The target is a bacterial DUF433 domain-containing protein.

Target sequence: MAEILDQEVPGYKWIVRNPEKFGGKPVIKGTRFTVSFILCCLSEGMTYEEIIRDYSEFPREVLPEVLRFASRVTDDPDVAA

Starting binder sequence: SARRELREAEEQFRRVMVSARRGALEAGLITEEEGFNFFVVNASATPAQQEEIRRLLKEMERLAEEVEAEDAANN

Structure prediction before any mutation:
Amino acid sequence: MAEILDQEVPGYKWIVRNPEKFGGKPVIKGTRFTVSFILCCLSEGMTYEEIIRDYSEFPREVLPEVLRFASRVTDDPDVAA
Amino acid sequence: SARRELREAEEQFRRVMVSARRGALEAGLITEEEGFNFFVVNASATPAQQEEIRRLLKEMERLAEEVEAEDAANN
């Protein structure tokens, strides 16, 4: 069986999907952290600075992309599965 | 400062997401065992909550970019 590579979401440098991984959910490139996981951290009261400090696996510029991705999904009533 | 404003927006985001998650649990759209999924919670929120979530995400994005720009300028 051929391996399916991670696919960059158009318009996002740090967000990828793979239909064979994490149910096709968007994840942070090079990590196993989903976009929803990062948003969960914020929803539970972690701050932007705490996330950067505590998760050294990804560069700081990832967080604005996560926030942009989530805001664009809320602009489109169809949820990107 | 941009950092203080970001902290305030993050707190507001936490509050609306807690409320939206509670509603999704009560409606049986998610369970406690499934853990958090932003996209499911947002899709099941009221229109007023969805607009608030959208506004806060856009505000946090802008403020995070300002913090990053300030940090780059200070290096």

All structures here are computed, and every effect on binding is a prediction that no experiment has tested.

In the starting binder, E10 in helix 1 touches target T47 and Y48 and hydrogen-bonds to the Y48 backbone, while E61 in helix 4 lies against target R68. What does E10D+E61N do?

Result: The mutant ranks far worse, so the start remains the incumbent, the best design so far. N61 meets target L67 and R68 and bonds to the R68 backbone, but D10 only grazes the target, and binder F36 loses target C40 and S43. Aspartate may be too short to reach Y48 effectively.

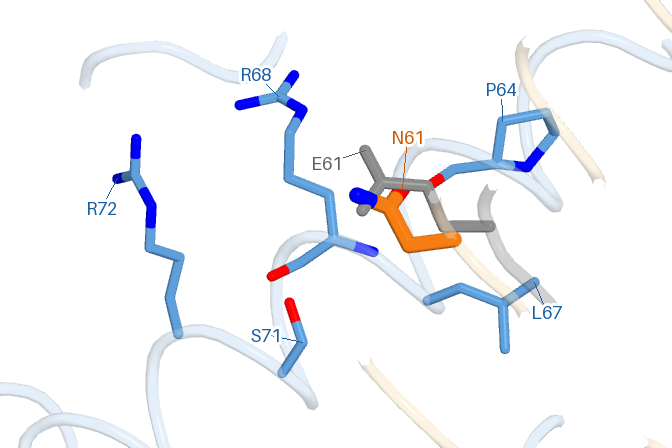
E61N near target L67 and R68, with the old side chain gray, the new one orange and target residues blue. The close-ups each come from a single predicted structure, whose polar contacts are dashed; the text goes by what most predictions agree on, which may be fewer bonds.

Binder R7 makes no steady target contact, whereas R14, also in helix 1, rests against target S43, E44 and G45. How does R7E+R14L fare?

Result: The pair is predicted to be deleterious and is dropped. L14 keeps target E44 and G45 but loses S43. Leucine may be a poor match for this polar helix end, and the binder's added negative charge could also matter.

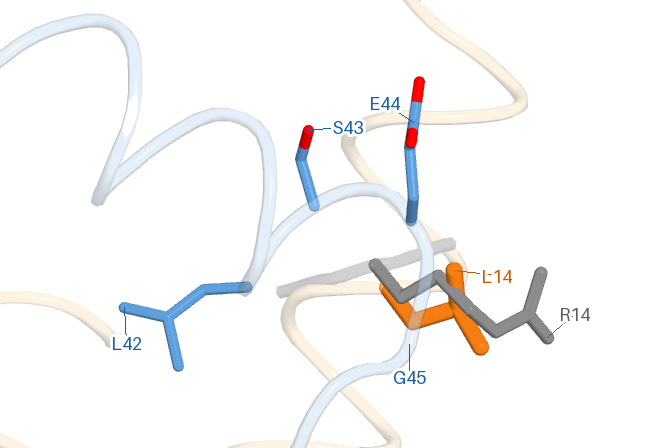
R14L beside target S43, E44 and G45.

What happens with R14H+E61Y, which replaces the binder arginine beside target S43, E44 and G45 and the glutamate against target R68?

Result: This mutant ranks better and becomes the incumbent. H14 hydrogen-bonds to the backbone of target S43 and G45, and Y61 spreads over target P64, L67 and R68. Binder R21 also gains a salt bridge to target E44, and binder N37 a hydrogen bond to target S36. The backbone bonds, the broad aromatic contact or both could explain the gain.

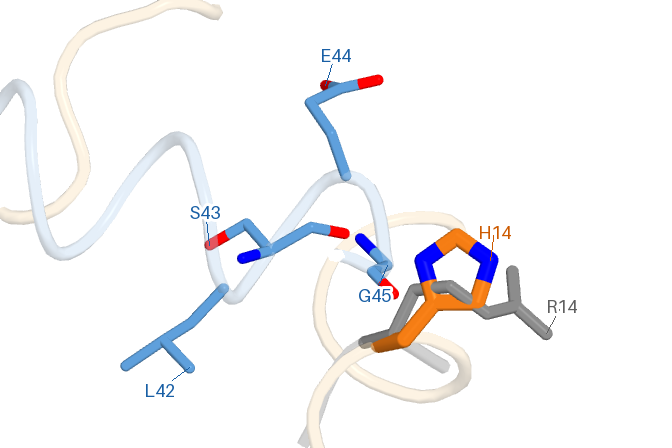
R14H with target S43, E44 and G45.

Binder F38 in helix 3 touches target L39 and T74, and its backbone bonds to target S36. Binder L57 in helix 4 sits against target A70 and S71. What follows from F38S+L57T?

Result: The change is predicted to be strongly harmful and is discarded. The binder can no longer be placed reliably, so its new contacts are unknown. Two smaller, polar side chains probably give up hydrophobic burial.

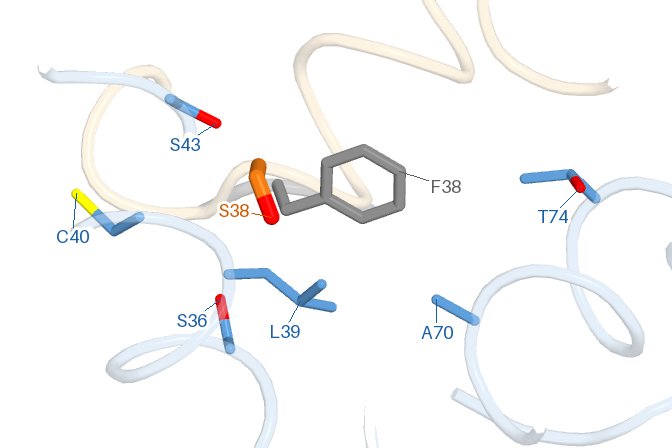
F38S overlaid on the incumbent's pose, near target S36, L39 and T74.

In helix 1, binder F13 leans on target L42 and S43, and in helix 4, binder D71 forms a salt bridge with target R60. Where does F13Q+D71W rank?

Result: It ranks far worse, with no trustworthy model of the complex, and the incumbent stays. The loss of an aromatic contact, a charge pair or both may be responsible.

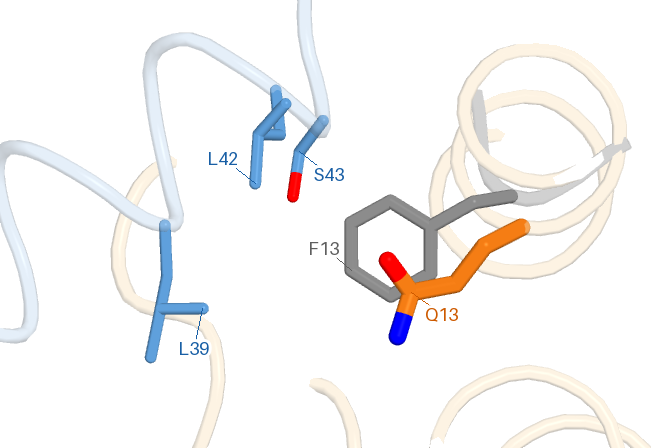
F13Q placed on the incumbent's pose, with target L39, L42 and S43.

Binder E10 contacts target T47 and Y48, bonding to the latter's backbone, and F36 in binder helix 2 touches target C40. What is the effect of E10I+F36M?

Result: The mutations are predicted to be beneficial, and both are carried forward. I10 nestles against target L42 and Y48, while M36 only brushes the target. Binder H14 loses its bond to target G45. Hydrophobic contact at position 10 plausibly outweighs the lost hydrogen bonds, though its effect is not isolated.

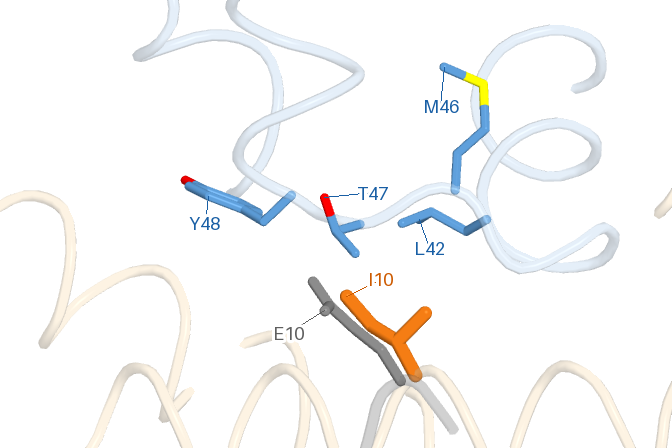
E10I among target L42, T47 and Y48.

Binder Y61 covers target P64, L67 and R68. Further along helix 4, E68 hydrogen-bonds to target Y48, pairs with target R60 and touches P64. How does Y61M+E68Y compare with the incumbent?

Result: It ranks worse and is set aside. M61 loses target P64. Y68 touches target R60 and bonds to target E61, but the salt bridge and the Y48 bond are gone. Binder I10 and A64 also lose target Y48, suggesting that the glutamate helps hold that ring in place.

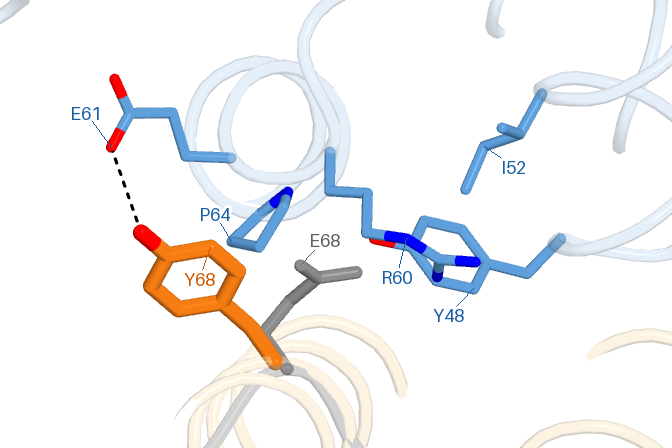
E68Y near target Y48, R60 and E61.

In helix 4, binder R54 makes a salt bridge with target D75, and binder A64 fits against target Y48 and P64. What comes of R54N+A64N?

Result: The pair is predicted to be neutral, and the incumbent is retained. N54 hydrogen-bonds to target T74 and the S71 backbone. N64 makes only glancing contact, and binder E68 loses its bond to target Y48. Gains at one site may offset losses at the other.

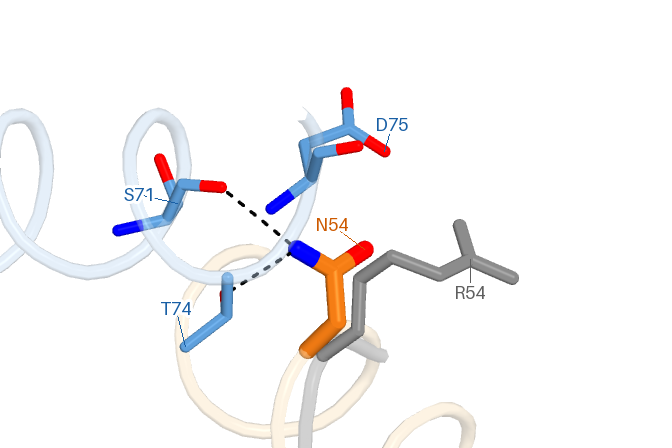
R54N beside target S71, T74 and D75.

Binder F38 touches target L39 and T74 and bonds through its backbone to S36. Its neighbor F39 sits among target V35, S36, L39, F69, V73 and A81. How does F38L+F39S perform?

Result: It is predicted to be highly deleterious and is not kept. L38 retains only target L39, and S39 scarcely reaches target V73. Serine probably leaves a largely hydrophobic pocket unfilled, although the losses at position 38 may contribute.

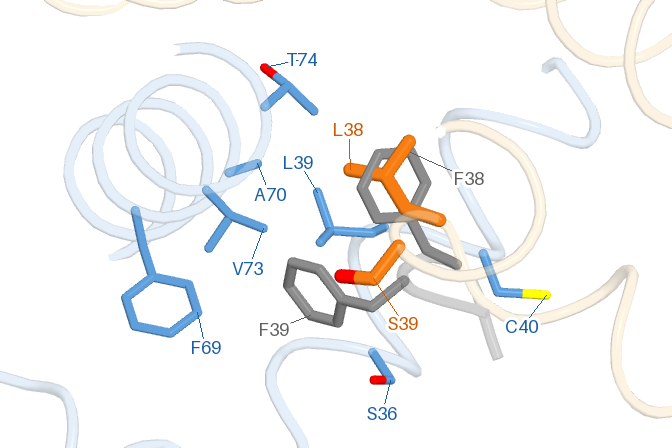
F38L+F39S with target S36, L39, F69 and V73.

Binder H14 lies along target S43, E44 and G45, bonding to the S43 backbone, while binder Y61 spans target P64, L67 and R68. What does H14K+Y61E do?

Result: The mutant ranks far worse, leaving the incumbent in place. K14 touches only target S43, without the hydrogen bond. Binder E61 loses target P64, and binder I10 loses target Y48. A flexible lysine may fit this turn less well than a flat histidine or arginine group does, but the two mutations are not separated here.

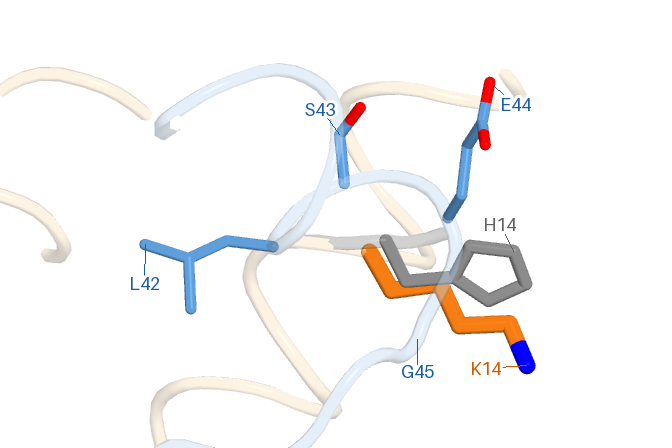
H14K next to target S43, E44 and G45.

Binder F39 occupies the pocket around target V35, L39, F69 and V73, and binder L57 meets target A70, S71 and T74. What is expected of F39K+L57Y?

Result: The combination is predicted to be very harmful and is rejected. No dependable bound arrangement emerges. Burying lysine's charge is likely to be costly, and tyrosine may be too bulky for the leucine's place.

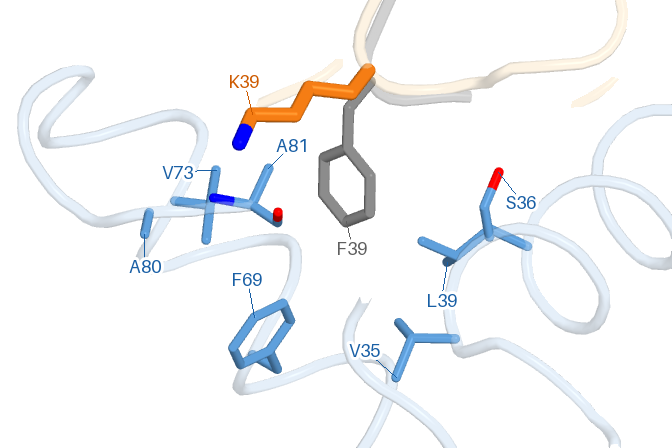
F39K superimposed on the incumbent's pose, among target V35, L39, F69 and V73.

Binder F38 contacts target S36, L39 and T74, N42 in the same helix just reaches target T74, and binder R54 pairs with target D75. How does F38P+N42Y+R54K fare?

Result: It ranks better, and all three mutations enter the incumbent. P38 fits against target S36, L39 and C40. Y42 and K54 both touch target T74, with Y42 also bonding to its backbone. This new fit apparently outweighs the loss of position 54's salt bridge and the hydrogen bonds to target S36. Proline may also stiffen the beginning of helix 3.

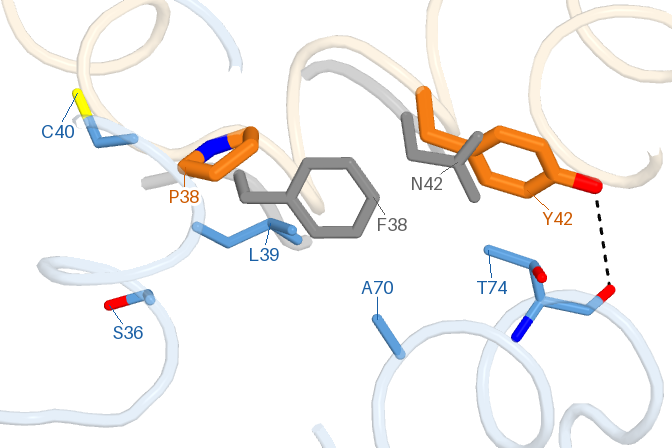
F38P+N42Y with target S36, L39, C40 and T74.

Binder L6 in helix 1 touches target Y48, and binder E68 bonds to that same tyrosine while pairing with target R60. What happens with L6W+E68K?

Result: The mutant is predicted to be deleterious and goes no further. W6 reaches target L42, Y48, L63 and L67, yet binder I10 and A64 lose Y48. K68 lies against target R60 and E61 with neither of the glutamate's bonds. A positive charge beside the arginine, or crowding by tryptophan, could outweigh the wider contact.

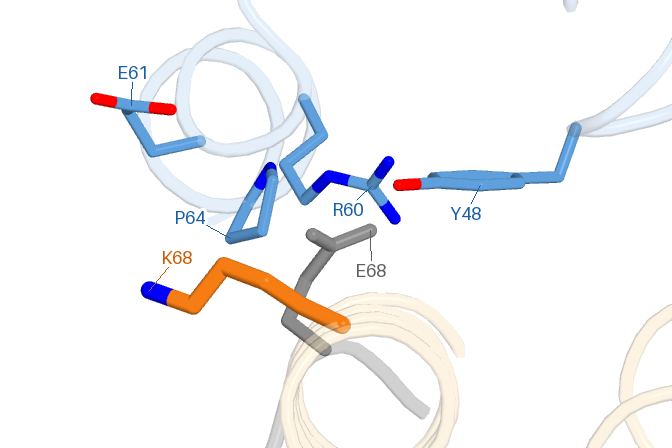
E68K near target Y48, R60 and E61.

Binder H14 bonds to the backbone of target S43 and G45, V18 in the same helix skims S43, and binder Y61 covers target P64, L67 and R68. Where does H14R+V18R+Y61E rank?

Result: It ranks about level with the incumbent, which is kept. R14 touches target S43, E44 and G45 without the backbone bonds, and R18 stays at the margin. Binder E61 loses target P64 but forms a salt bridge with target R72, which may compensate. H14 and Y61 therefore seem replaceable in this setting.

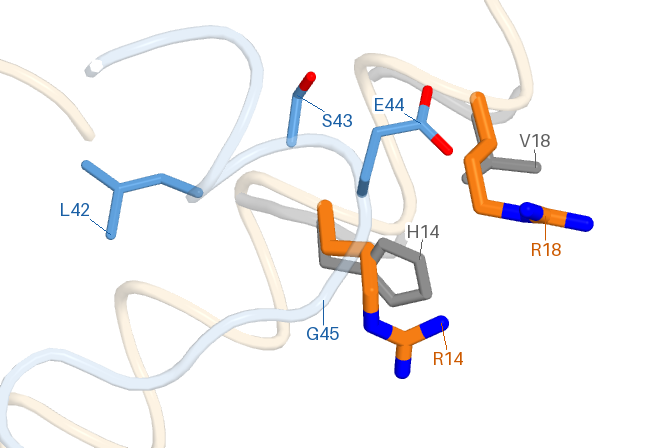
H14R+V18R beside target S43, E44 and G45.

Binder L6 rests on target Y48, and binder F13 on target L39, L42 and S43. What is the effect of L6H+F13R?

Result: A strongly deleterious effect is predicted, and neither mutation is adopted. The binder's position becomes uncertain. As with the earlier glutamine at position 13, a polar replacement probably suits the target's leucines poorly, though both mutants carry a second change.

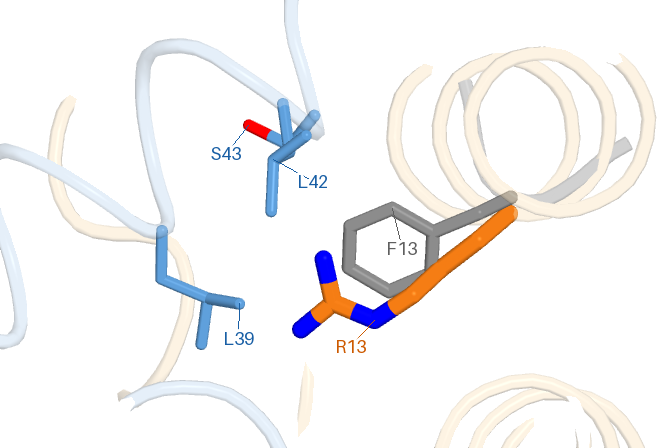
F13R laid over the incumbent's pose, with target L39, L42 and S43.

Binder F39 fills the pocket lined by target V35, L39, F69, A70 and V73, and binder D71 pairs with target R60. How does F39A+D71E compare?

Result: It ranks worse, so the incumbent stands. A39 has no lasting target contact, and E71 touches target R60 without a salt bridge. The bridge from binder R3 to target E49 disappears too. Both the vacated pocket and the lost charge pairs are plausible causes.

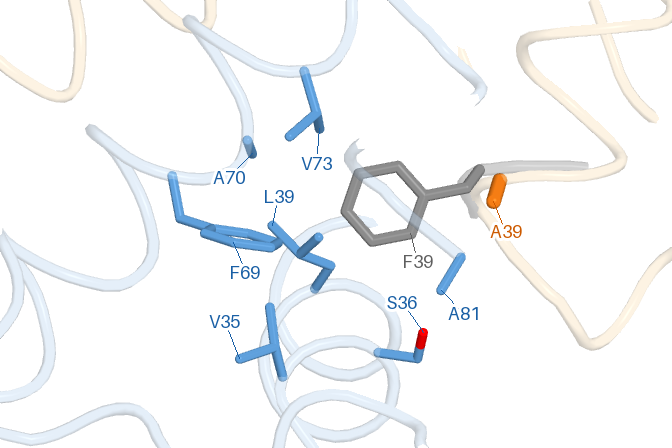
F39A among target V35, L39, F69 and V73.

What about F39M+Y61Q, which replaces the binder's ring in that same pocket and its ring over target P64, L67 and R68?

Result: The pair is predicted to be severely harmful and is dropped. M39 holds only target L39 and V73, and Q61 loses target P64. Methionine is hydrophobic but seems unable to match phenylalanine's breadth. The contacts do not clearly explain why this mutant falls further than the one with alanine.

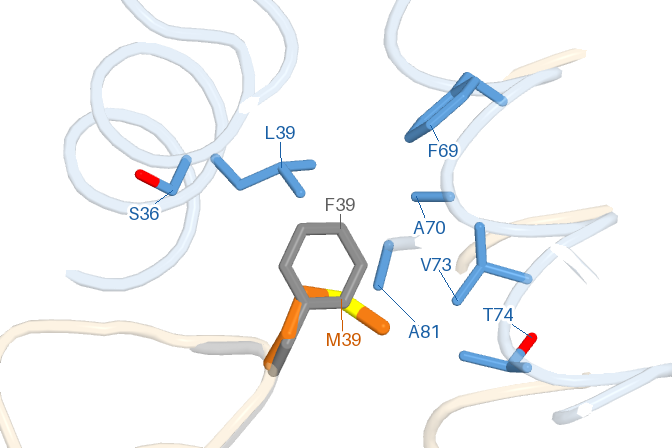
F39M with target L39, F69 and V73.

Binder M17 in helix 1 touches target S43, while binder Y42 lies against target T74 and bonds to its backbone. What follows from M17K+Y42H?

Result: The mutant ranks far worse and is discarded. K17 still touches target S43 and H42 still touches target T74, but the hydrogen bond is lost. Histidine may be too short to make it, and lysine may bring charge into a sheltered spot. These modest contact changes hardly account for so large a drop.

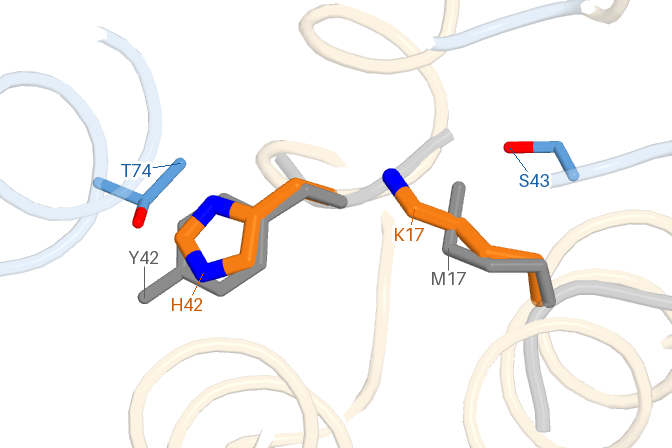
M17K+Y42H near target S43 and T74.

Binder Y42 and K54 both contact target T74, the tyrosine bonding to its backbone, and E65 in binder helix 4 grazes target P64. What does Y42E+K54T+E65W do?

Result: It is predicted to be highly deleterious, and the incumbent is unchanged. T54 hydrogen-bonds to target T74 and W65 settles against target P64, but E42 loses the backbone bond, and binder F39 loses target A81. Exchanging the tyrosine for a negative charge near target D75 may cost more than the new contacts return.

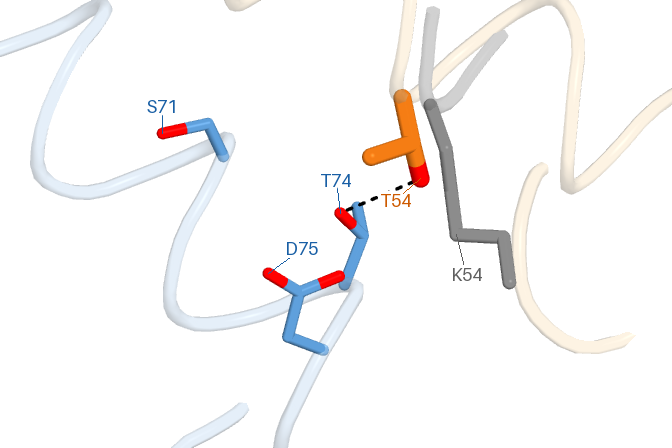
K54T beside target S71, T74 and D75.

The best design overall carries E10I+R14H+F36M+F38P+N42Y+R54K+E61Y. It ranks far better than the start, and its interface is predicted with confidence.

Final binder sequence: SARRELREAIEQFHRVMVSARRGALEAGLITEEEGMNPFVVYASATPAQQEEIKRLLKEMYRLAEEVEAEDAANN

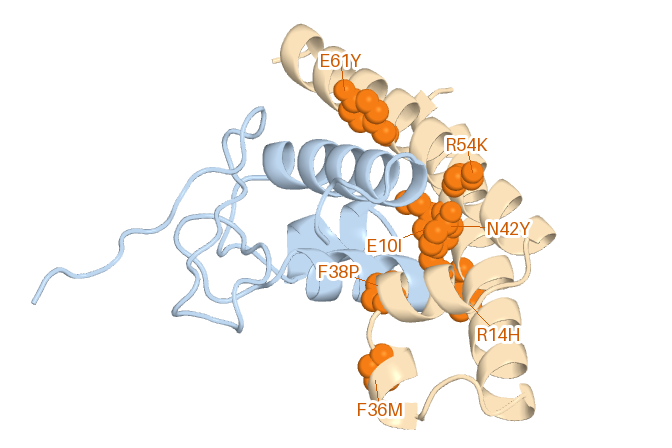
The whole final complex, with the target pale blue, the binder pale orange and side chains that differ from the start as orange spheres.

Against this target, the predictions favor a hydrophobic center bordered by well-placed polar contacts. Because every mutant combines mutations, the preferences at single positions are inferences. At the center, they favor phenylalanine at binder position 39, in the pocket around target V35, L39, F69 and V73, and at position 13, over target L39 and L42. Nonpolar binder residues support these: I10 against target L42 and Y48, P38 against target L39 and C40, and L57 against target A70.

Around the edge, the models favor binder Y42 bonding to the backbone of target T74, and acidic binder E68 and D71 facing target R60, with E68 also holding target Y48. Binder H14 suits the backbone of target S43 and G45, and binder Y61 suits target P64, L67 and R68, although returning them to arginine and glutamate alongside V18R is predicted to be harmless. Binder position 54 does not appear to need its salt bridge.

The predictions argue against shrinking or charging binder position 39, putting polar residues at 13, aspartate at 10 or lysine at 14 or 17, and giving up the tyrosine at 42 or the glutamate at 68. They also disfavor adding bulk for extra contact when the same design sacrifices the interactions with target Y48, R60 or the T74 backbone.